Reading a minibinder's interface through its substitutions

The target is a response regulator from Cyanobacteriota containing a CheY-like receiver domain and an HD-GYP domain.

Target sequence, which may cover only one domain: MQQQPMIDSSVTNISTTRRILFVDDEFDVRRVVQTCLEKIAHWTVIVAESGEEGLQKARTEQPDAIVLDVMMPVIDGSQFLSALLAQPETRSIPVVLLTAKADSLDVKQYEEMGIKGLIGKPFNPLTLHREIATALNWVV

Starting minibinder: DDEEEDREIIREVWREFAREFDDEDDEEFREELYAEALELVRELREAGFDNEDKAAIARVYAKYQIEYYKRRRRRRRRRGRRRR

Every structure and binding effect here is a computer prediction, not a measurement.

Binder L40, in helix 2, rests against target P125. Had we made L40F, would the modelled binder hold the target more firmly?

Prediction: No, far less firmly. F40 reaches target P125 and L126, but elsewhere binder K63 loses its salt bridge to target D28. The rigid ring may be too bulky here and shift the binder. The starting sequence remains our working design, the one we build on and compare against.

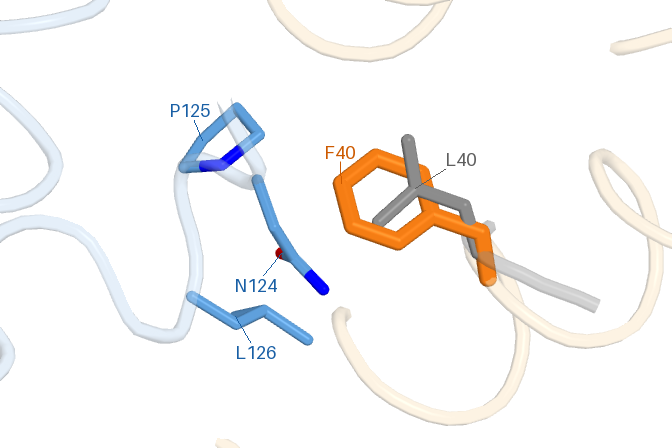
L40F beside target N124, P125 and L126, with the old side chain gray, the new one orange and the target residues blue. Each close-up shows one of several predicted models, with close polar atoms joined by dashes; the text goes by what most predictions agree on, which may be fewer bonds.

Binder Y64, in helix 3, hydrogen-bonds to target E26 and K121 and lies against V29, A100, K121 and P122. Can you tell me whether Y64Q is predicted to bind more tightly or more loosely?

Prediction: More tightly. Q64 gives up those hydrogen bonds and settles against target P122 and F123. A slimmer, flexible side chain may fit this loop better than the ring, despite touching less. Y64Q enters the working design.

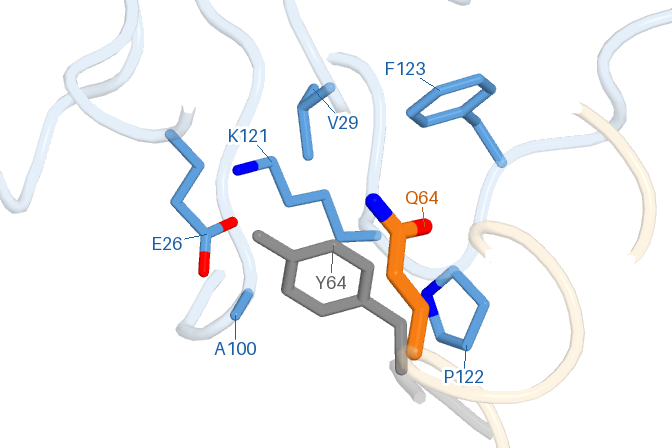
Y64Q with target E26, V29, A100 and K121 to F123.

So if I introduce Q64M, replacing the glutamine that now meets target P122 and F123, does computed binding go down?

Prediction: No, it holds steady. M64 keeps both neighbors and adds target K121. Methionine has a similar reach but no amide, which suggests that shape matters more here than polarity. We keep Q64.

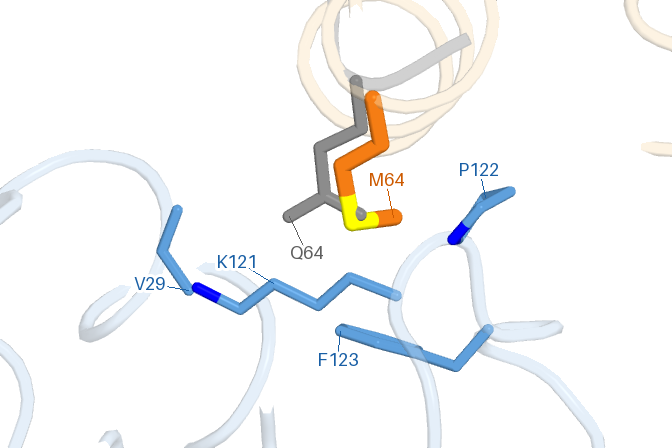
Q64M with target V29, K121, P122 and F123.

In the binder's loop, G48 makes a backbone hydrogen bond to target K39, while F49 nestles among target T35, C36, K39 and I40. What is the expected outcome of G48Y with F49D?

Prediction: Probably greatly diminished binding. Y48 picks up target T35, K39 and I40, but D49 has no lasting contact. Replacing a buried ring with a charge is a likely cost, though losing glycine's flexibility could also hurt. Neither substitution is kept.

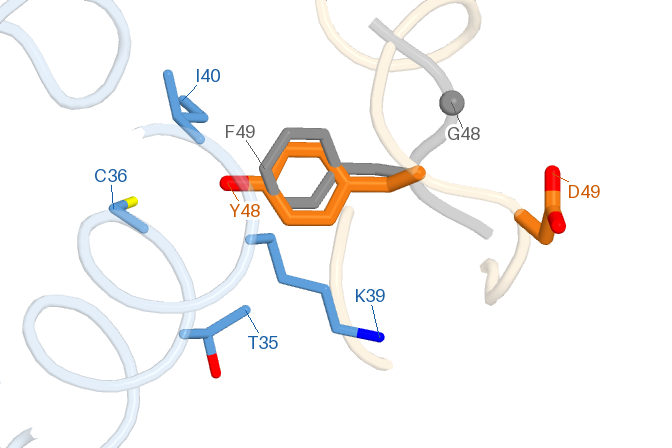
G48Y and F49D with target T35, C36, K39 and I40.

In helix 3, binder V60 sits against target D28 and V32, and binder Q64 against target P122 and F123. Should V60L with Q64V go into an affinity-maturation round?

Prediction: No; the pair seems to undermine binding severely. L60 meets target V29 and V32, leaving D28, and V64 holds only target P122. Leucine may fit poorly, or valine may be too short to reach target F123; we cannot separate the two. The working design stands.

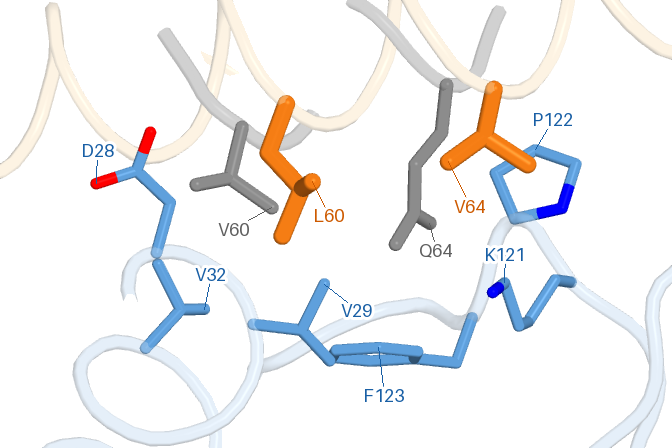
V60L and Q64V with target D28, V29, V32 and K121 to F123.

Binder R79, late in helix 3, has no persistent contact with the target. Suppose R79A were introduced. What would happen to predicted binding?

Prediction: Probably little change at all. A79 makes no lasting contact either, so this position appears to lie outside the interface. R79 stays.

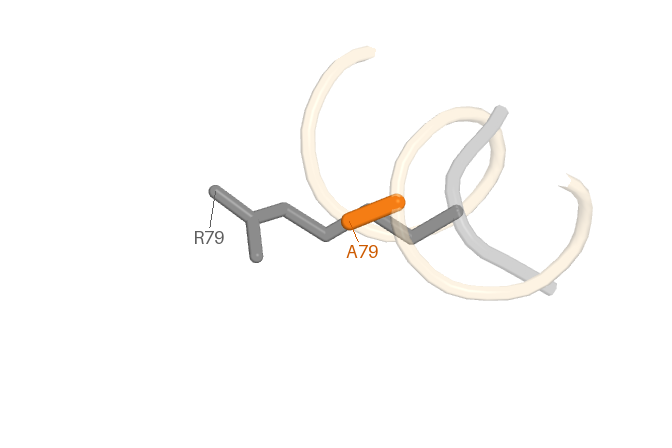
R79A, with the old binder laid onto the new pose and no target residue close enough to draw.

Binder Y61, in helix 3, just grazes target F123 and P125. Had we made Y61F, would the modelled grip be firmer?

Prediction: No, about as firm as before. F61 brushes the same residues, so the tyrosine hydroxyl seems to contribute little. We retain Y61.

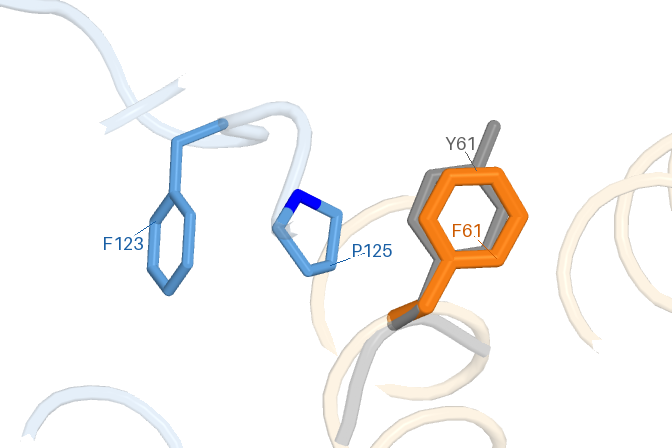
Y61F beside target F123 and P125.

In the working design, K63 of helix 3 makes only glancing contact with target E26. Would you expect K63N to bind more tightly or more loosely?

Prediction: Neither; it binds about as well. N63 has no steady partner, suggesting that this lysine adds little despite the acid nearby. The substitution is left behind.

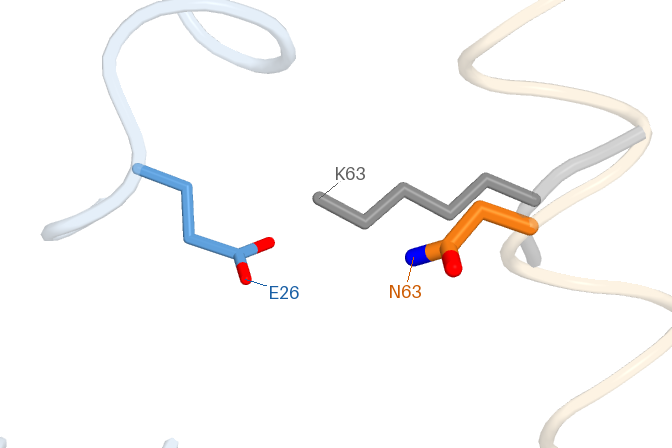
K63N near target E26.

In helix 3, binder A56 lightly touches target R31 and V32, while binder Q64 lies on target P122 and F123. If I introduce A56D and Q64W, does computed binding go down?

Prediction: Yes, it drops sharply. D56 gains a salt bridge to target R31, and W64 meets target V29 and F123. However, binder F49 loses target C36, and binder D53 loses target T35. The large ring, the new charge or both may displace the helix. We take neither.

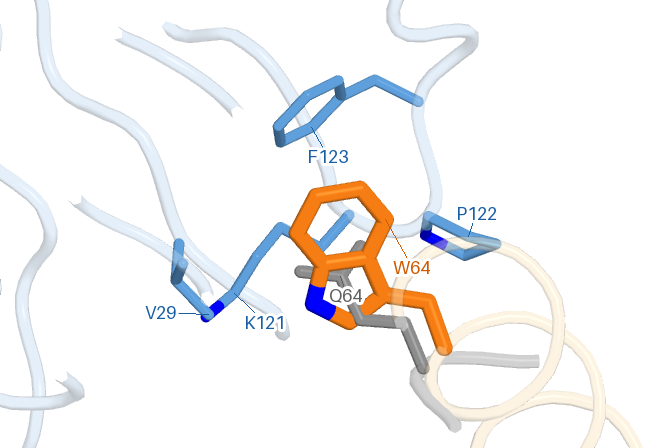
Q64W with target V29, K121, P122 and F123.

Binder E52, early in helix 3, forms a salt bridge with target R31, and binder V60 contacts target D28 and V32. What outcome do you expect from E52D with V60I?

Prediction: Probably unchanged binding. D52 only skims target R31, while I60 keeps valine's partners and adds target V29. Binder R59 gains a salt bridge to target D28, and binder F49 loses target C36. These changes may cancel, or each may be small. The working design is unchanged.

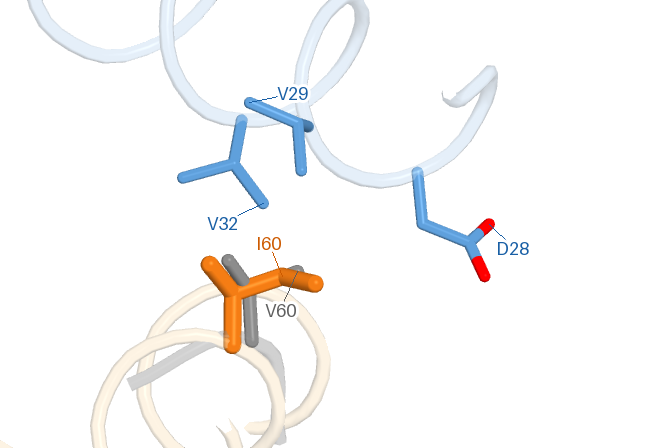
V60I with target D28, V29 and V32.

Binder L40 now leans on both target P125 and L126. Should L40M go into an affinity-maturation round?

Prediction: Optional; binding seems unaffected. M40 only brushes target N124, P125 and L126. Close packing here seems dispensable, and a flexible chain may adapt where phenylalanine cannot. We continue with L40.

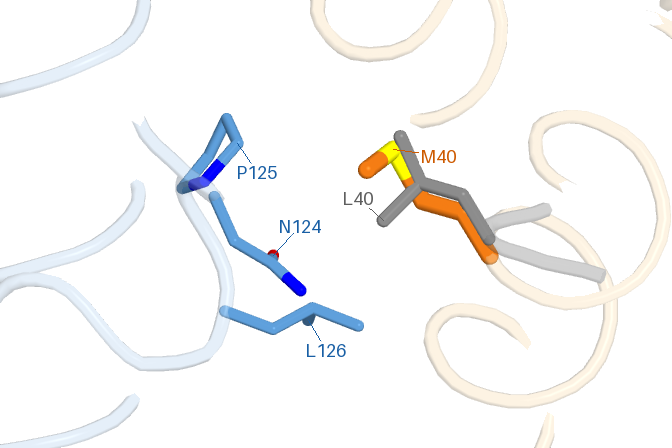
L40M beside target N124, P125 and L126.

Suppose we combine E52D, at the salt bridge to target R31, with Q64N, at the contact with target P122 and F123. What would happen to predicted binding?

Prediction: It would probably weaken. D52 loses steady contact, N64 merely grazes target K121 to F123, and binder D53 slips off target T35. Since E52D is tolerated alongside V60I, the shorter amide at 64 is the likelier cause, though this design does not isolate it. Both are dropped.

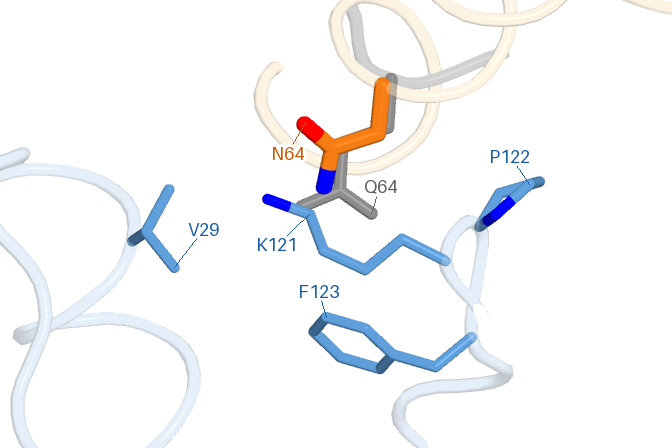
Q64N with target V29, K121, P122 and F123.

Binder I57, in helix 3, spans V32 and C36 on the target's helix and P125 on its loop. Had we made I57L, would the modelled binder hold on more firmly?

Prediction: No, less firmly. L57 keeps target V32 and P125 but loses C36, although binder D53 gains a salt bridge to target K39. The two side chains are the same size, so the position of the branch probably determines the fit. I57 stays.

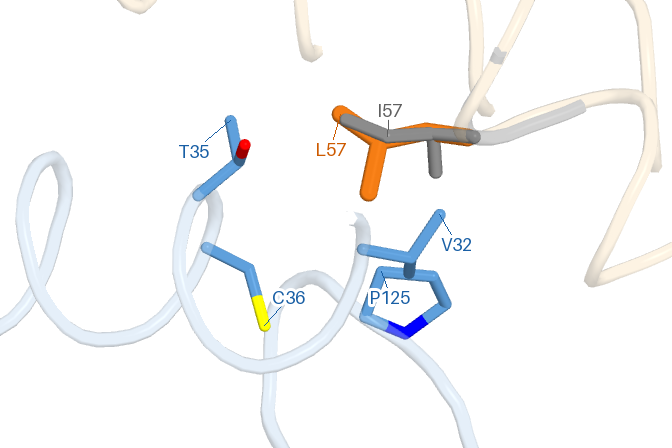
I57L with target V32, T35, C36 and P125.

In helix 3, binder D53 pairs with target R31 and rests on T35, while binder A56 skims target R31 and V32. Can you say whether D53E with A56L is predicted to bind more tightly or more loosely?

Prediction: Neither; it binds about as well. E53 keeps target T35 and moves its salt bridge to K39, while L56 lies against target D28, R31 and V32. There seems to be room for leucine, but the pair brings no net gain and is not carried forward.

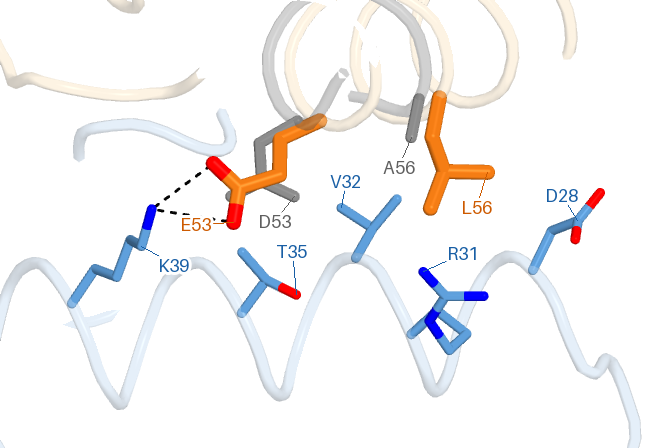
D53E and A56L with target D28, R31, V32, T35 and K39.

Binder E52 bridges to target R31, and farther along helix 3, binder R71 just reaches target A100. So if I introduce E52L and R71Y, does computed binding go down?

Prediction: No, it holds steady. Neither new side chain keeps a regular contact. The salt bridge appears expendable, perhaps because water competes for charges at the rim of an interface. We adopt neither.

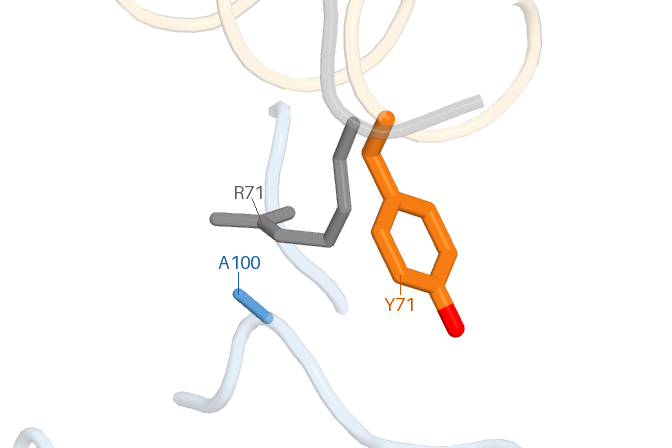
R71Y near target A100.

Binder E43, in helix 2, lies against target L126, and binder E52 still pairs with target R31. What is the expected outcome of E43D with E52N?

Prediction: Probably unchanged binding. D43 still reaches target L126, and N52 hardly touches target R31. This again suggests that position 52 needs no charge. The working design stands.

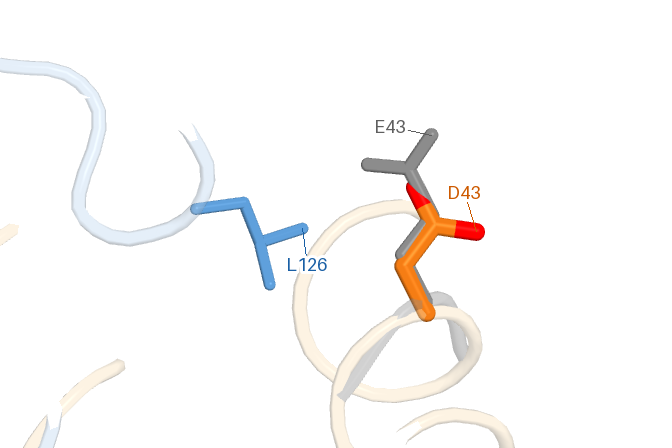
E43D beside target L126.

Binder V60 rests on target D28 and V32. Should V60A go into an affinity-maturation round?

Prediction: No; it seems to undermine binding badly. A60 retains only a faint contact with target V32. Removing two methyl groups probably leaves a gap between the helices, one that valine or isoleucine can fill. We keep V60.

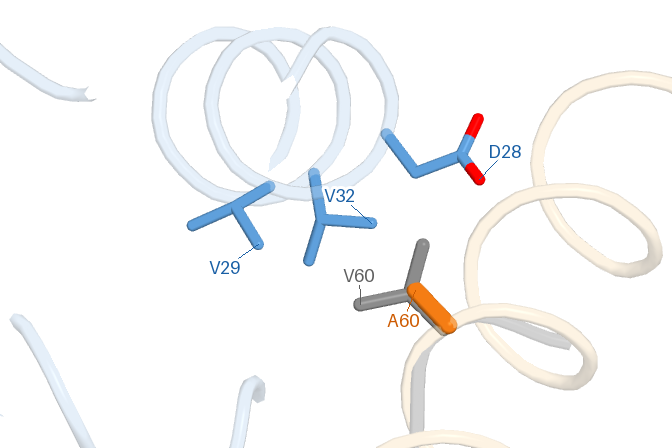
V60A with target D28, V29 and V32.

In helix 2, binder Y34 has no stable target contact, and binder A47 grazes target K39. Suppose Y34R and A47L were introduced. What would happen to predicted binding?

Prediction: It would likely improve. L47 settles against target I40, while R34 has no steady target partner. Binder D53 gains a salt bridge to target K39, and binder F49 loses target C36. Covering the hydrophobic I40 is a plausible explanation, but an indirect effect of R34 cannot be excluded. Both enter the working design.

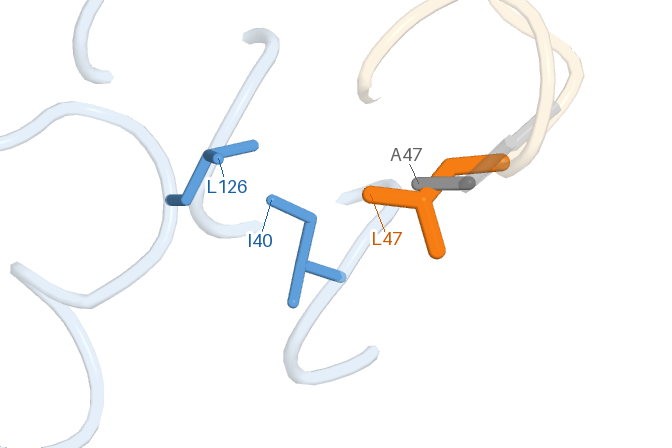
A47L with target I40 and L126.

The best design overall carries Y34R, A47L and Y64Q. It is predicted to bind better than the starting design, with a confidently modelled interface.

Final sequence: DDEEEDREIIREVWREFAREFDDEDDEEFREELRAEALELVRELRELGFDNEDKAAIARVYAKQQIEYYKRRRRRRRRRGRRRR

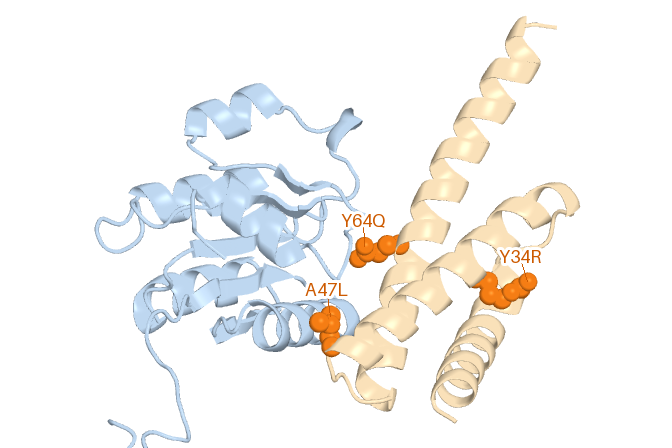
The whole final complex, target pale blue and binder pale orange, with the side chains changed by Y34R, A47L and Y64Q as orange spheres.

What, then, does this target want from a binder? The predictions favor closely fitted hydrophobic side chains along the target helix bearing V32, T35, C36 and I40. On the binder, that means isoleucine at 57, valine or isoleucine at 60 and, on the evidence of paired substitutions, leucine at 47 with G48 and F49 preserved. Against the target loop at P122 and F123, they favor a long, unbranched side chain at binder position 64, either glutamine or methionine. In the final model, Q64 also hydrogen-bonds to the backbone of target F123.

Charged contacts appear more forgiving. An acid at binder position 53 can pair with target R31 or K39, while binder positions 43, 52, 63 and 71 each accept a replacement with little predicted effect. The predictions argue against phenylalanine at 40, leucine at 57 and alanine at 60. Less directly, they also discourage aspartate at 49 and short or very bulky side chains at 64. On this surface, they favor a good fit over simply adding contacts.